# Side-chain changes in an antibody Fv against a HicA toxin

The site on this bacterial addiction module toxin of the HicA family posed a problem of mixed chemistry. Acidic and basic side chains lay among nonpolar ones across helices, strands and loops, so a binder had to cover greasy surface while accommodating charges of both signs.

Target sequence: MTRLRLVTYRELRKVAESCGFEWKRRQGSHNSFKNPEGRIIVIPDHGAQVIVRPLLRKILRDMGISVDEYHKILEKL

Starting Fv: VH: EVQLVQSGAEVKKPGESLKISCKGSGYNITNGRMGWVRQMPGKGLEWMGDILFIDSFINYSEKFKVQVTISADKSISTAYLQWSSLKASDTAMYYCARFPRFYLTDDPNNREYWGQGTLVTVSS VL: DIVMTQTPLSLSVTPGQPASISCRSSQSVDKFILYNGLHWYLQKPGQSPQLLIYKISNRASGVPDRFSGSGSGTDFTLKISRVEAEDVGVYYCSQALPGLRTFGQGTKVEIK

Backbone model:
């Protein structure tokens, strides 16, 4: 099993947008996105700080993608 | 070798319930969606909905949302399509298909596969 | 909902001649890079549908190079450069945005 690659808000937003998620609103550092399926995700923007592993895992689950899919998407960006 | 094997043909009467199945083998199905497609006699293809095995997230076509139930048992790599009360207009061929989440690569775990179809006949 | 409209609905072709099938969507279906959500299928008589072209222009594994796909936005085309007897069947375009798939009405291709 490949280690989960940690990324910043900017990088994860690119992954989310590649999966059809569109930005909807911001409250504080929290950015909400929704895709055509109606899935909702929230990604915190802390600049250059990477998103901690437990939160990243939760966001990937909410996006409906596996760790393997996530890594493949990152390679193509 | 990847296979999607559907349950056998069914002959039913209006008002009866039915649950048909689609079992996948030969690949890791958690990375894809198992979809159901209806083809009425002499007609085209209609997507009914799909289920994502990794988290059981279900998408329904609005047309079929209240008519059928889609479910899965990931421990046996099987998806189901279920009616609580069949109508004569449900007579059709029903295909299952595994759709990749994304067409990222052309390896066997990322390809689209179709079952052989289950013919459902509903007549009085 | 996204409506997919194919033209023609029926096509009779002399062997070795080209064929072209048009597919129009009611909305843009190519805005997501990972989906590029226009696919083409062939259903041969008595068989399950099979994927022919995915993401507008990519041939599926084992599909001959006489099949090509093109288009963008709402207008898409499948071309067969030289129709062979094994190409008979019904061709469907399909869009596959997240959470929604729809098929065109189908184009029946026959040999004269």
């Amino acid at each position: 099993m490949t280690r989960l690659r940690l990324v910043t808000y900017r990088e994860l937003r690119k992954v989310a947008e590649s999966c059809g998620f569109e930005w909807k609103r911001r409250q504080g550092s929290h950015n909400s996105f929704k895709n055509p399926e109606g899935r909702i995700i929230v990604i915190p923007d802390h600049g250059a700080q990477v998103i901690v592993r437990p939160l990243l895992r939760k966001i990937l689950r909410d996006m409906g993608i596996s760790v393997d899919e996530y890594h493949k998407i990152l390679e193509k960006l | 070798e990847v296979q999607l094997v559907q349950s056998g043909a069914e002959v039913k009467k209006p008002g009866e319930s039915l649950k048909i199945s689609c079992k996948g083998s030969g690949y890791n199905i958690t990375n894809g969606r198992m979809g159901w497609v209806r083809q009425m006699p002499g007609k085209g293809l209609e997507w009914m909905g799909d289920i994502l095995f990794i988290d059981s997230f279900i998408n329904y076509s609005e047309k079929f949302k209240v008519q059928v139930t889609i479910s899965a048992d990931k421990s046996i790599s099987t998806a189901y399509l279920q009616w609580s009360s069949l109508k004569a207009s449900d007579t059709a061929m029903y295909y299952c298909a595994r759709f990749p989440r994304f067409y990222l690569t052309d390896d066997p775990n990322n390809r689209e596969y179709w079952g052989q179809g289950t013919l459902v006949t509903v007549s009085s | 909902d996204i409506v997919m409209t194919q033209t023609p609905l029926s096509l009779s072709v002399t062997p070795g001649q080209p064929a072209s099938i048009s597919c129009r969507s009611s909305q843009s279906v190519d805005k997501f890079i990972l989906y590029n959500g226009l696919h083409w299928y062939l259903q041969k008589p008595g068989q399950s549908p099979q994927l022919l072209i995915y993401k507008i222009s990519n041939r599926a594994s084992g599909v001959p190079d006489r099949f090509s796909g093109s288009g963008s936005g709402t207008d898409f085309t499948l071309k067969i450069s030289r129709v062979e007897a094994e190409d008979v069947g019904v061709y469907y375009c399909s869009q596959a945005l997240p959470g929604l798939r729809t098929f065109g009405q189908g184009t029946k291709v026959e040999i004269k």

All structures and binding effects here were predicted by computation, and none was measured. Binder residues are labelled VH or VL and numbered sequentially along each chain. Each candidate was built on, and compared with, the best design so far, called the working design.

## 1. VH N31H

The starting design had no reliable pose, so the contacts of this CDR-H1 asparagine were unknown. With VH N31H introduced, predicted affinity held steady. The histidine only grazed target S66, D68 and E69, probably too lightly to matter, and was not kept.

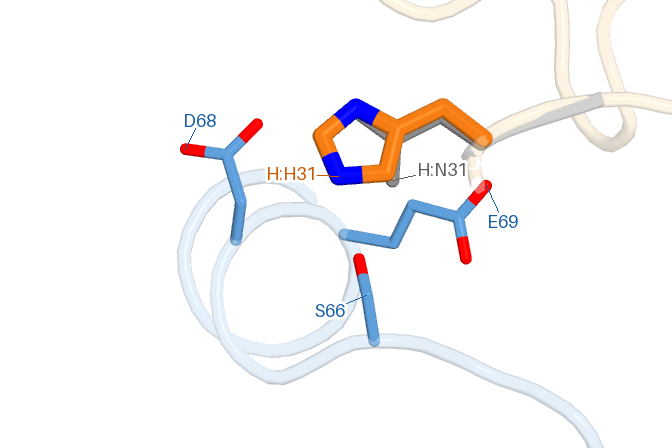
VH N31H beside target S66, D68 and E69, with the old side chain gray, the new one orange and target residues blue. Here and below, any dashes link polar atoms that lie close in one sampled model; the description keeps to bonds found in a majority of the models.

## 2. VH F57D and VH L104E

Acids replaced two hydrophobic residues, in CDR-H2 and CDR-H3, whose starting contacts were also unknown. The pair seemed unfavorable to modelled binding and was dropped. This candidate could not be placed reliably either, so no contacts explained the result.

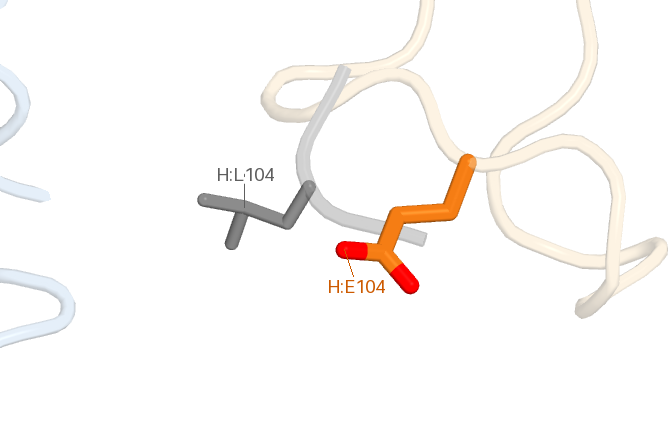
VH L104E, with the old binder laid onto the new pose.

## 3. VH N59T and VL Y35F

A CDR-H2 asparagine became threonine and a CDR-L1 tyrosine lost its hydroxyl, neither having known partners. Carrying both, the binder was expected to attach about as firmly as before. VH T59 brushed target E37 and VL F35 rested on target C19, apparently to little effect. The starting sequence remained the working design.

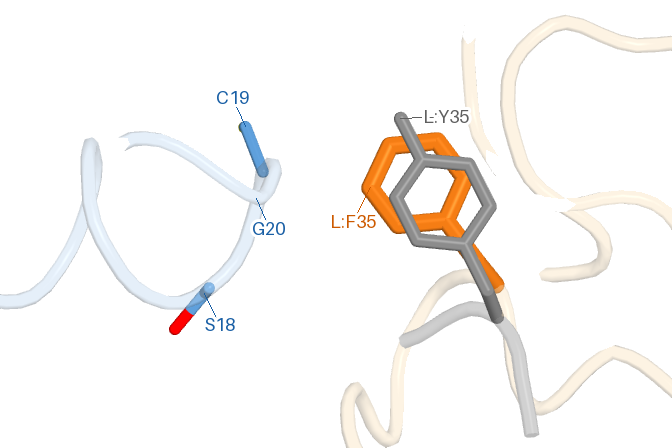
VL Y35F with target S18, C19 and G20.

## 4. VH T30D and VL F32Y

This candidate added a charge in CDR-H1 and a hydroxyl in CDR-L1, again where earlier contacts were unknown. It looked like a better binder in the prediction and became the working design.

VL Y32 lay against target G20 and P36 and hydrogen-bonded to target E22, while VH D30 skimmed target S66 and E69. Tyrosine plausibly suited a loop surface bordered by an acid, but neither change was tested alone.

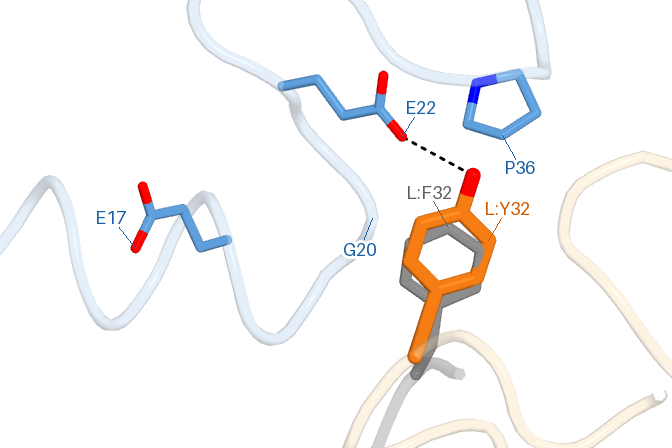
VL F32Y with target E17, G20, E22 and P36.

## 5. VH N110D

VH N110, in CDR-H3, had only just reached target K72. With aspartate introduced, computed affinity rose, and the change was kept.

VH D110 packed against target K72 and formed a salt bridge with it, and VH T105 settled against the same lysine. That attraction apparently outweighed repulsion from target D68, a helical turn away.

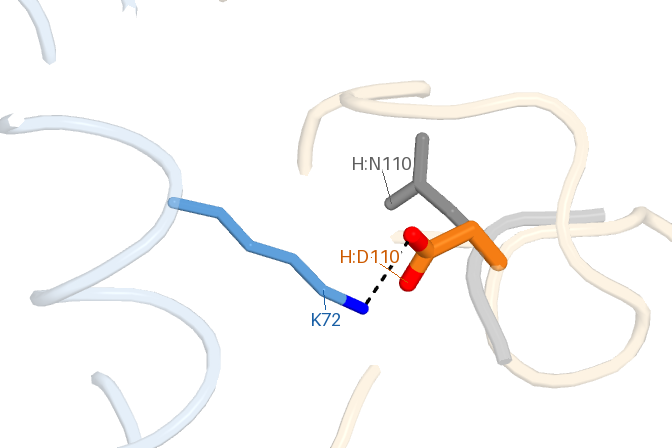
VH N110D with target K72.

## 6. VH L104P and VL L34V

VH L104 had packed against target K72, I73 and K76, with a backbone hydrogen bond to the last. VL L34, in CDR-L1, had touched target S18 and I73. Together the changes seemed inconsequential for predicted binding and were not kept.

The proline barely reached target K76, and the valine retained only target S18. VH F102 and VH T105 also lost packing, but VH N59 gained it on target E37, and VH R101 on target I65 and E69. The shifts may have cancelled out.

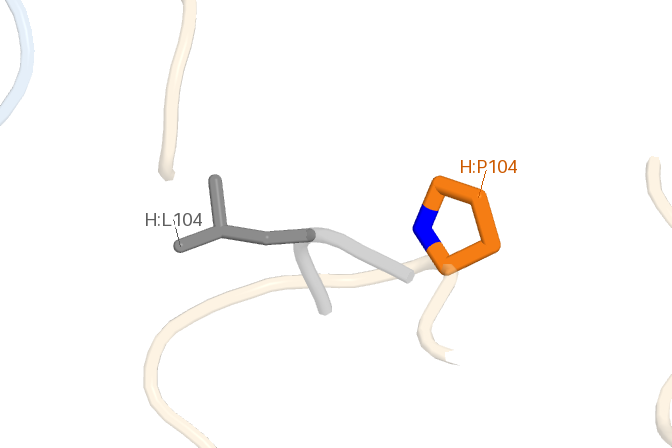
VH L104P, with the old binder superimposed on the new pose.

## 7. VL Y35N

VL Y35 had rested on target C19. Carrying the smaller asparagine, the binder was predicted to attach with about equal firmness, and tyrosine stayed. The asparagine made no lasting contact, while VH N59 gained packing on target E37. The ring therefore appeared dispensable.

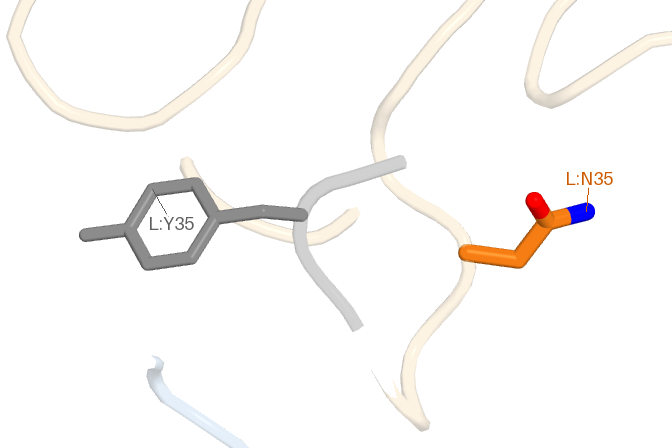
VL Y35N, with the old binder overlaid on the new pose.

## 8. VL P98Y

VL P98, in CDR-L3, had sat against P36 in a target loop. The tyrosine variant looked like a worse binder in the model and was set aside. It still touched target P36, so contacts did not explain the loss. Proline's constrained backbone may have helped shape CDR-L3.

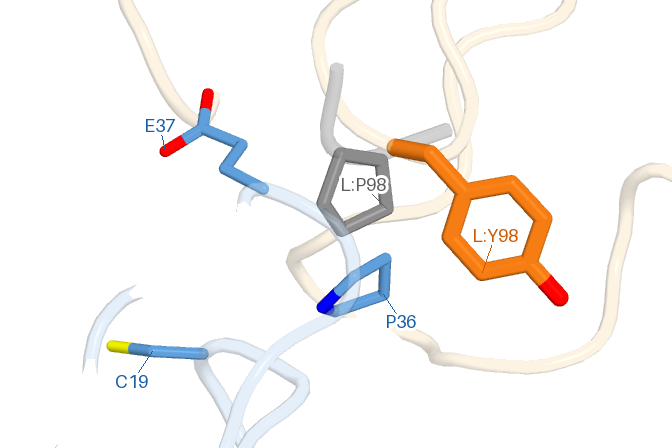
VL P98Y with target C19, P36 and E37.

## 9. VH D110S

VH D110 had formed a salt bridge with target K72 while lying near target D68. With serine introduced, predicted affinity fell, so aspartate stayed.

Serine scarcely touched target K72, VH T105 came off that lysine, and VH L104 left target I73. Both neutral residues tried here fared worse than aspartate, suggesting that the charge mattered.

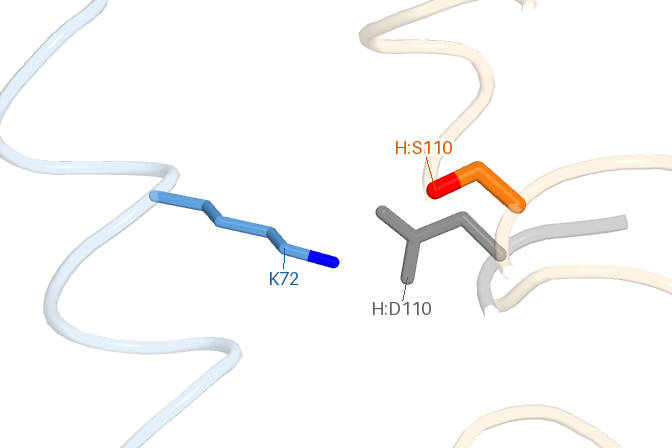
VH D110S with target K72.

## 10. VH N31D

VH N31 had hydrogen-bonded to target S66 and D68 and leaned on target E69. Placed in the working design, aspartate seemed unfavorable to computed binding and was dropped.

It kept only the bond to target S66 and brought its charge near target E69, which lost a backbone hydrogen bond from VH G32. Replacing a hydrogen-bond donor with a carboxylate probably suited this acidic patch poorly, whereas histidine had added no negative charge.

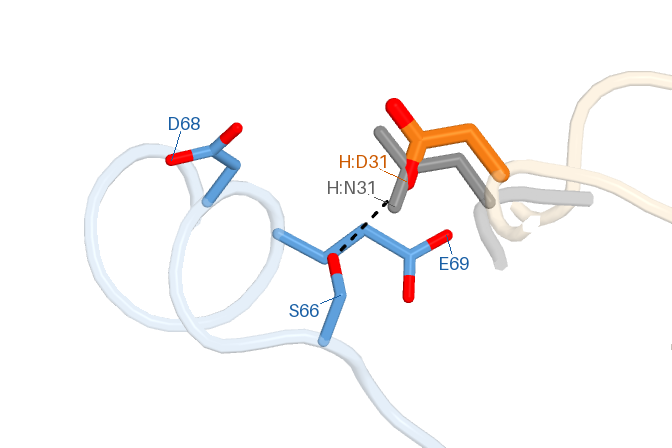
VH N31D with target S66, D68 and E69.

## 11. VH R101E

This change reversed a CDR-H3 charge. The arginine had made a salt bridge with target E37 and hydrogen bonds to the backbone of target M63 and G64, while lying near target R39. Carrying glutamate, the binder was expected to attach more firmly, and this became the working design.

VH E101 merely grazed target E69, so new contacts did not account for the gain. Relief of repulsion from target R39, or of crowding, may have outweighed the lost bonds.

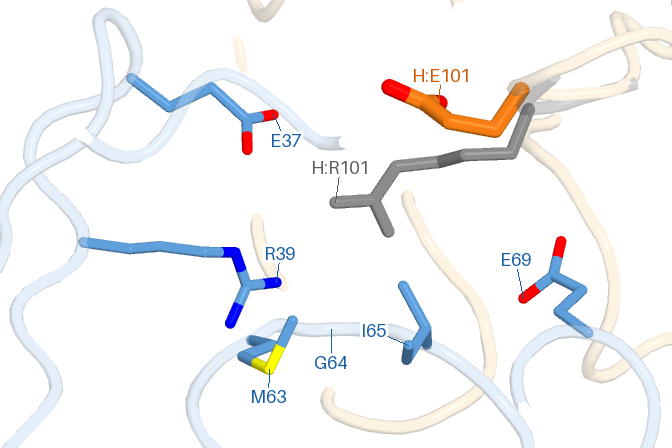
VH R101E with target E37, R39, M63, G64, I65 and E69.

## 12. VL P98M

VL P98 still lay against target P36. The methionine variant looked like a worse binder in the prediction and was not kept. It reached target G20, N35 and P36, yet the wider contact did not help. As with tyrosine, losing proline's compact, rigid ring was a plausible cost.

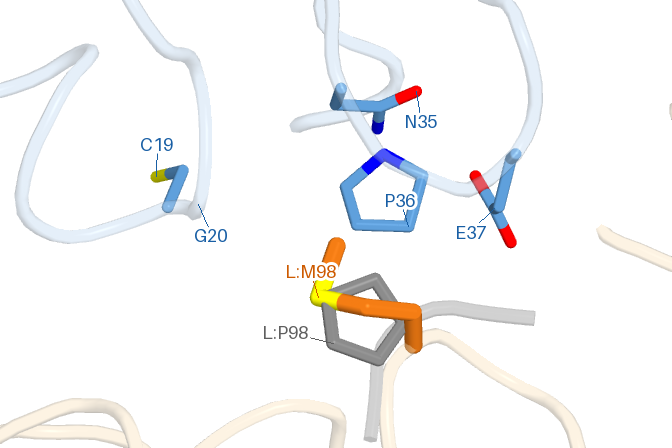
VL P98M with target C19, G20, N35, P36 and E37.

## 13. VH L104Y

VH L104 had lain along a helical face formed by target E69, K72, I73 and K76. With tyrosine introduced, modelled affinity fell, and leucine stayed.

The ring touched only the two lysines, while VH F102 lost target I65 and VH T105 lost target K72. Since proline had been tolerated in a paired change despite sparse contact, the trouble was probably tyrosine's bulk disturbing CDR-H3.

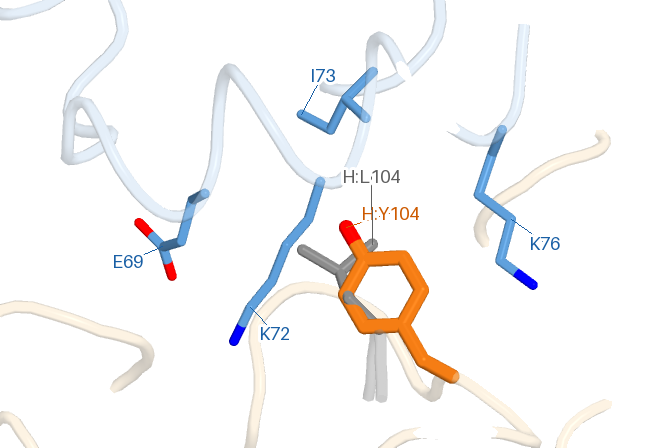
VH L104Y with target E69, K72, I73 and K76.

## 14. VL L34T

VL L34 had spanned target S18 and I73. Threonine seemed unfavorable to predicted binding and was discarded.

It packed against target S18 and hydrogen-bonded to that residue's backbone but missed target I73, and VH L104 lost target E69. Similarly sized valine had also missed that isoleucine in candidate 6 without a net penalty, so polarity may have been the problem.

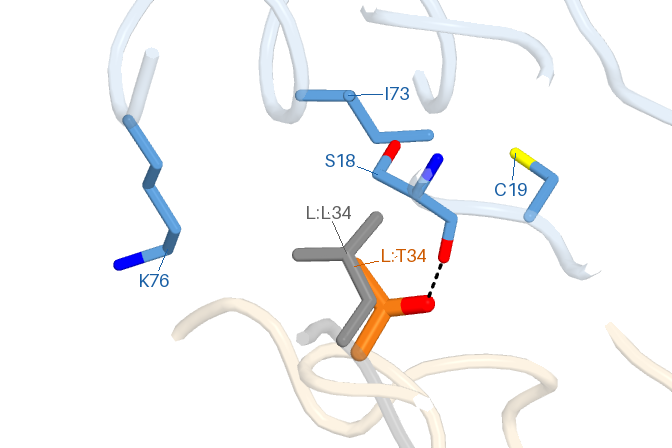
VL L34T with target S18, C19, I73 and K76.

## 15. VL P98D

An acid replaced the proline that faced target P36. Carrying it, the binder was predicted to attach far less firmly, and proline was retained.

Contact with target P36 persisted, leaving the size of the loss unexplained. Beyond removing the ring, aspartate may have paid for shedding water or for approaching target E37.

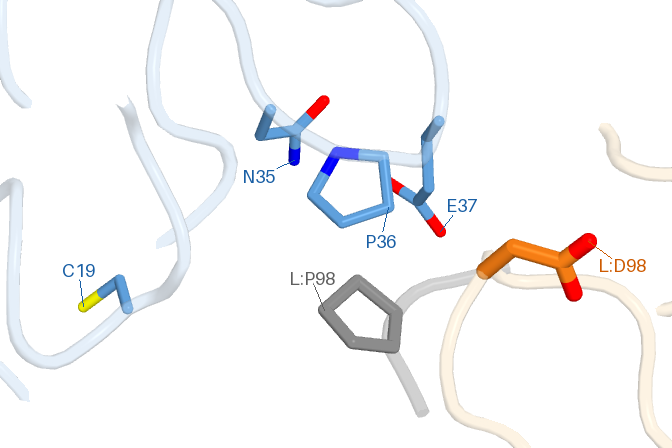
VL P98D with target C19, N35, P36 and E37.

## 16. VH L52N and VH D55Q

In CDR-H2, VH L52 had touched target G64, and VH D55 had formed a salt bridge with target R39. The double variant looked like a better binder in the model and was carried forward.

VH N52 hydrogen-bonded to the backbone of target G64. VH Q55 hydrogen-bonded to target R39 and lay against target R61, while VH L104 lost target E69. Amides plausibly suited the accessible backbone and neighboring arginines, though the two contributions could not be separated.

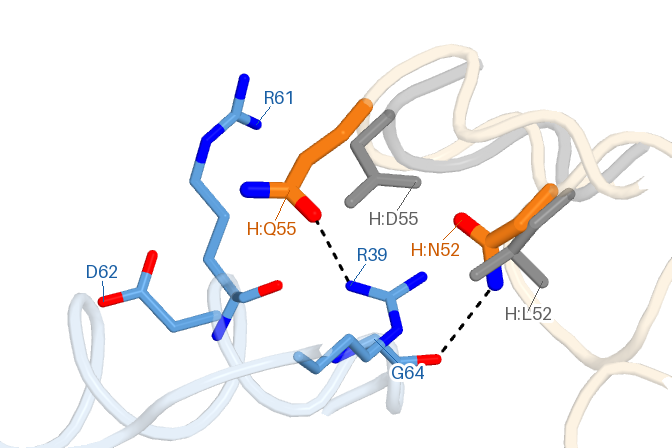
VH D55Q and VH L52N with target R39, R61, D62 and G64.

## 17. VH I54A and VL Y35F

VH I54, in CDR-H2, had nestled against target R61, G64, I65 and S66, with a backbone hydrogen bond to the arginine. VL Y35 had touched target C19. With both changes introduced, predicted affinity fell sharply, and neither was kept.

VH A54 made no stable contact, while VL F35 touched target C19 and G20. Hydrogen bonds from VH N31 to target D68 and from VH N52 to target G64 disappeared, as did VH D110's packing on target K72, and VH R33 came near the like-charged target R39. Earlier tolerance at VL position 35 made the missing isoleucine the likelier cause, though it was not isolated.

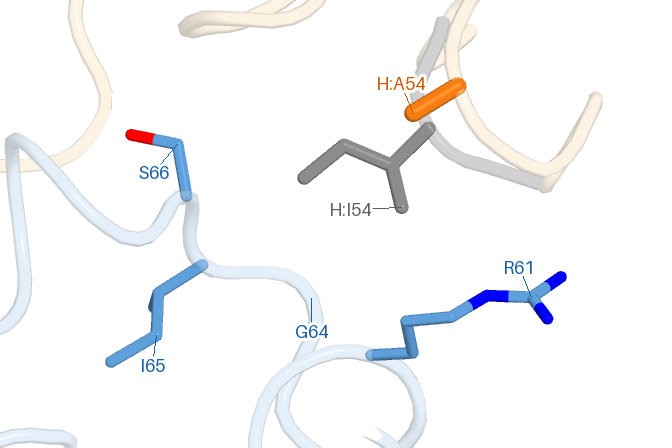
VH I54A with target R61, G64, I65 and S66.

## The resulting design and the target's preferences

Candidate 16 was the best overall and was predicted to bind far better than the start, with a confidently modelled interface. It carried VH T30D, L52N, D55Q, R101E and N110D, together with VL F32Y.

Final Fv: VH: EVQLVQSGAEVKKPGESLKISCKGSGYNIDNGRMGWVRQMPGKGLEWMGDINFIQSFINYSEKFKVQVTISADKSISTAYLQWSSLKASDTAMYYCARFPEFYLTDDPNDREYWGQGTLVTVSS VL: DIVMTQTPLSLSVTPGQPASISCRSSQSVDKYILYNGLHWYLQKPGQSPQLLIYKISNRASGVPDRFSGSGSGTDFTLKISRVEAEDVGVYYCSQALPGLRTFGQGTKVEIK

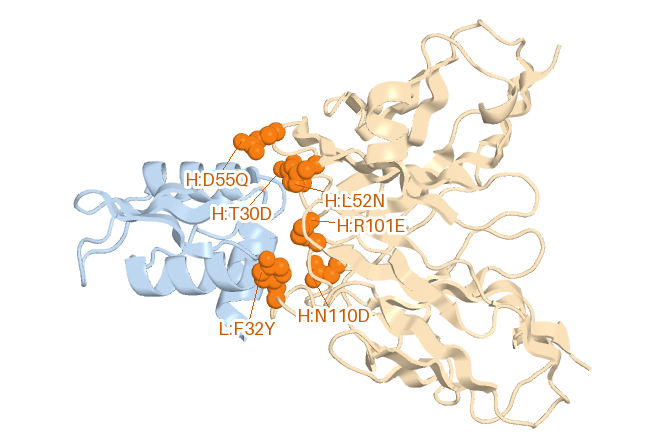
The whole final complex, with the target pale blue, the binder pale orange and side chains that differ from the start as orange spheres.

The predictions favored well-fitted nonpolar side chains: VH I54 on the target loop from G64 to S66, VH F102 against target C19, I65 and I73, and VH L104 and VL L34 meeting at target I73. Target P36 was covered by VL Y32 and by VL P98, where proline outperformed every replacement tried.

Around these, the predictions favored an acid at VH 110 for target K72, a neutral amide at VH 31 beside target D68 and E69, and, as a pair, amides at VH 52 and 55. Glutamate was preferred to arginine at VH 101, despite ending up near target E37. Salt bridges from VH R33, VH D107 and VL K31 to target E37, K72 and E22, respectively, were present but untested.

The predictions argued against an acid at VH 31 or VL 98, a bulky ring at VH 104, polar threonine at VL 34 and, probably, a shortened side chain at VH 54. Additional contacts alone did not reliably mean stronger predicted binding.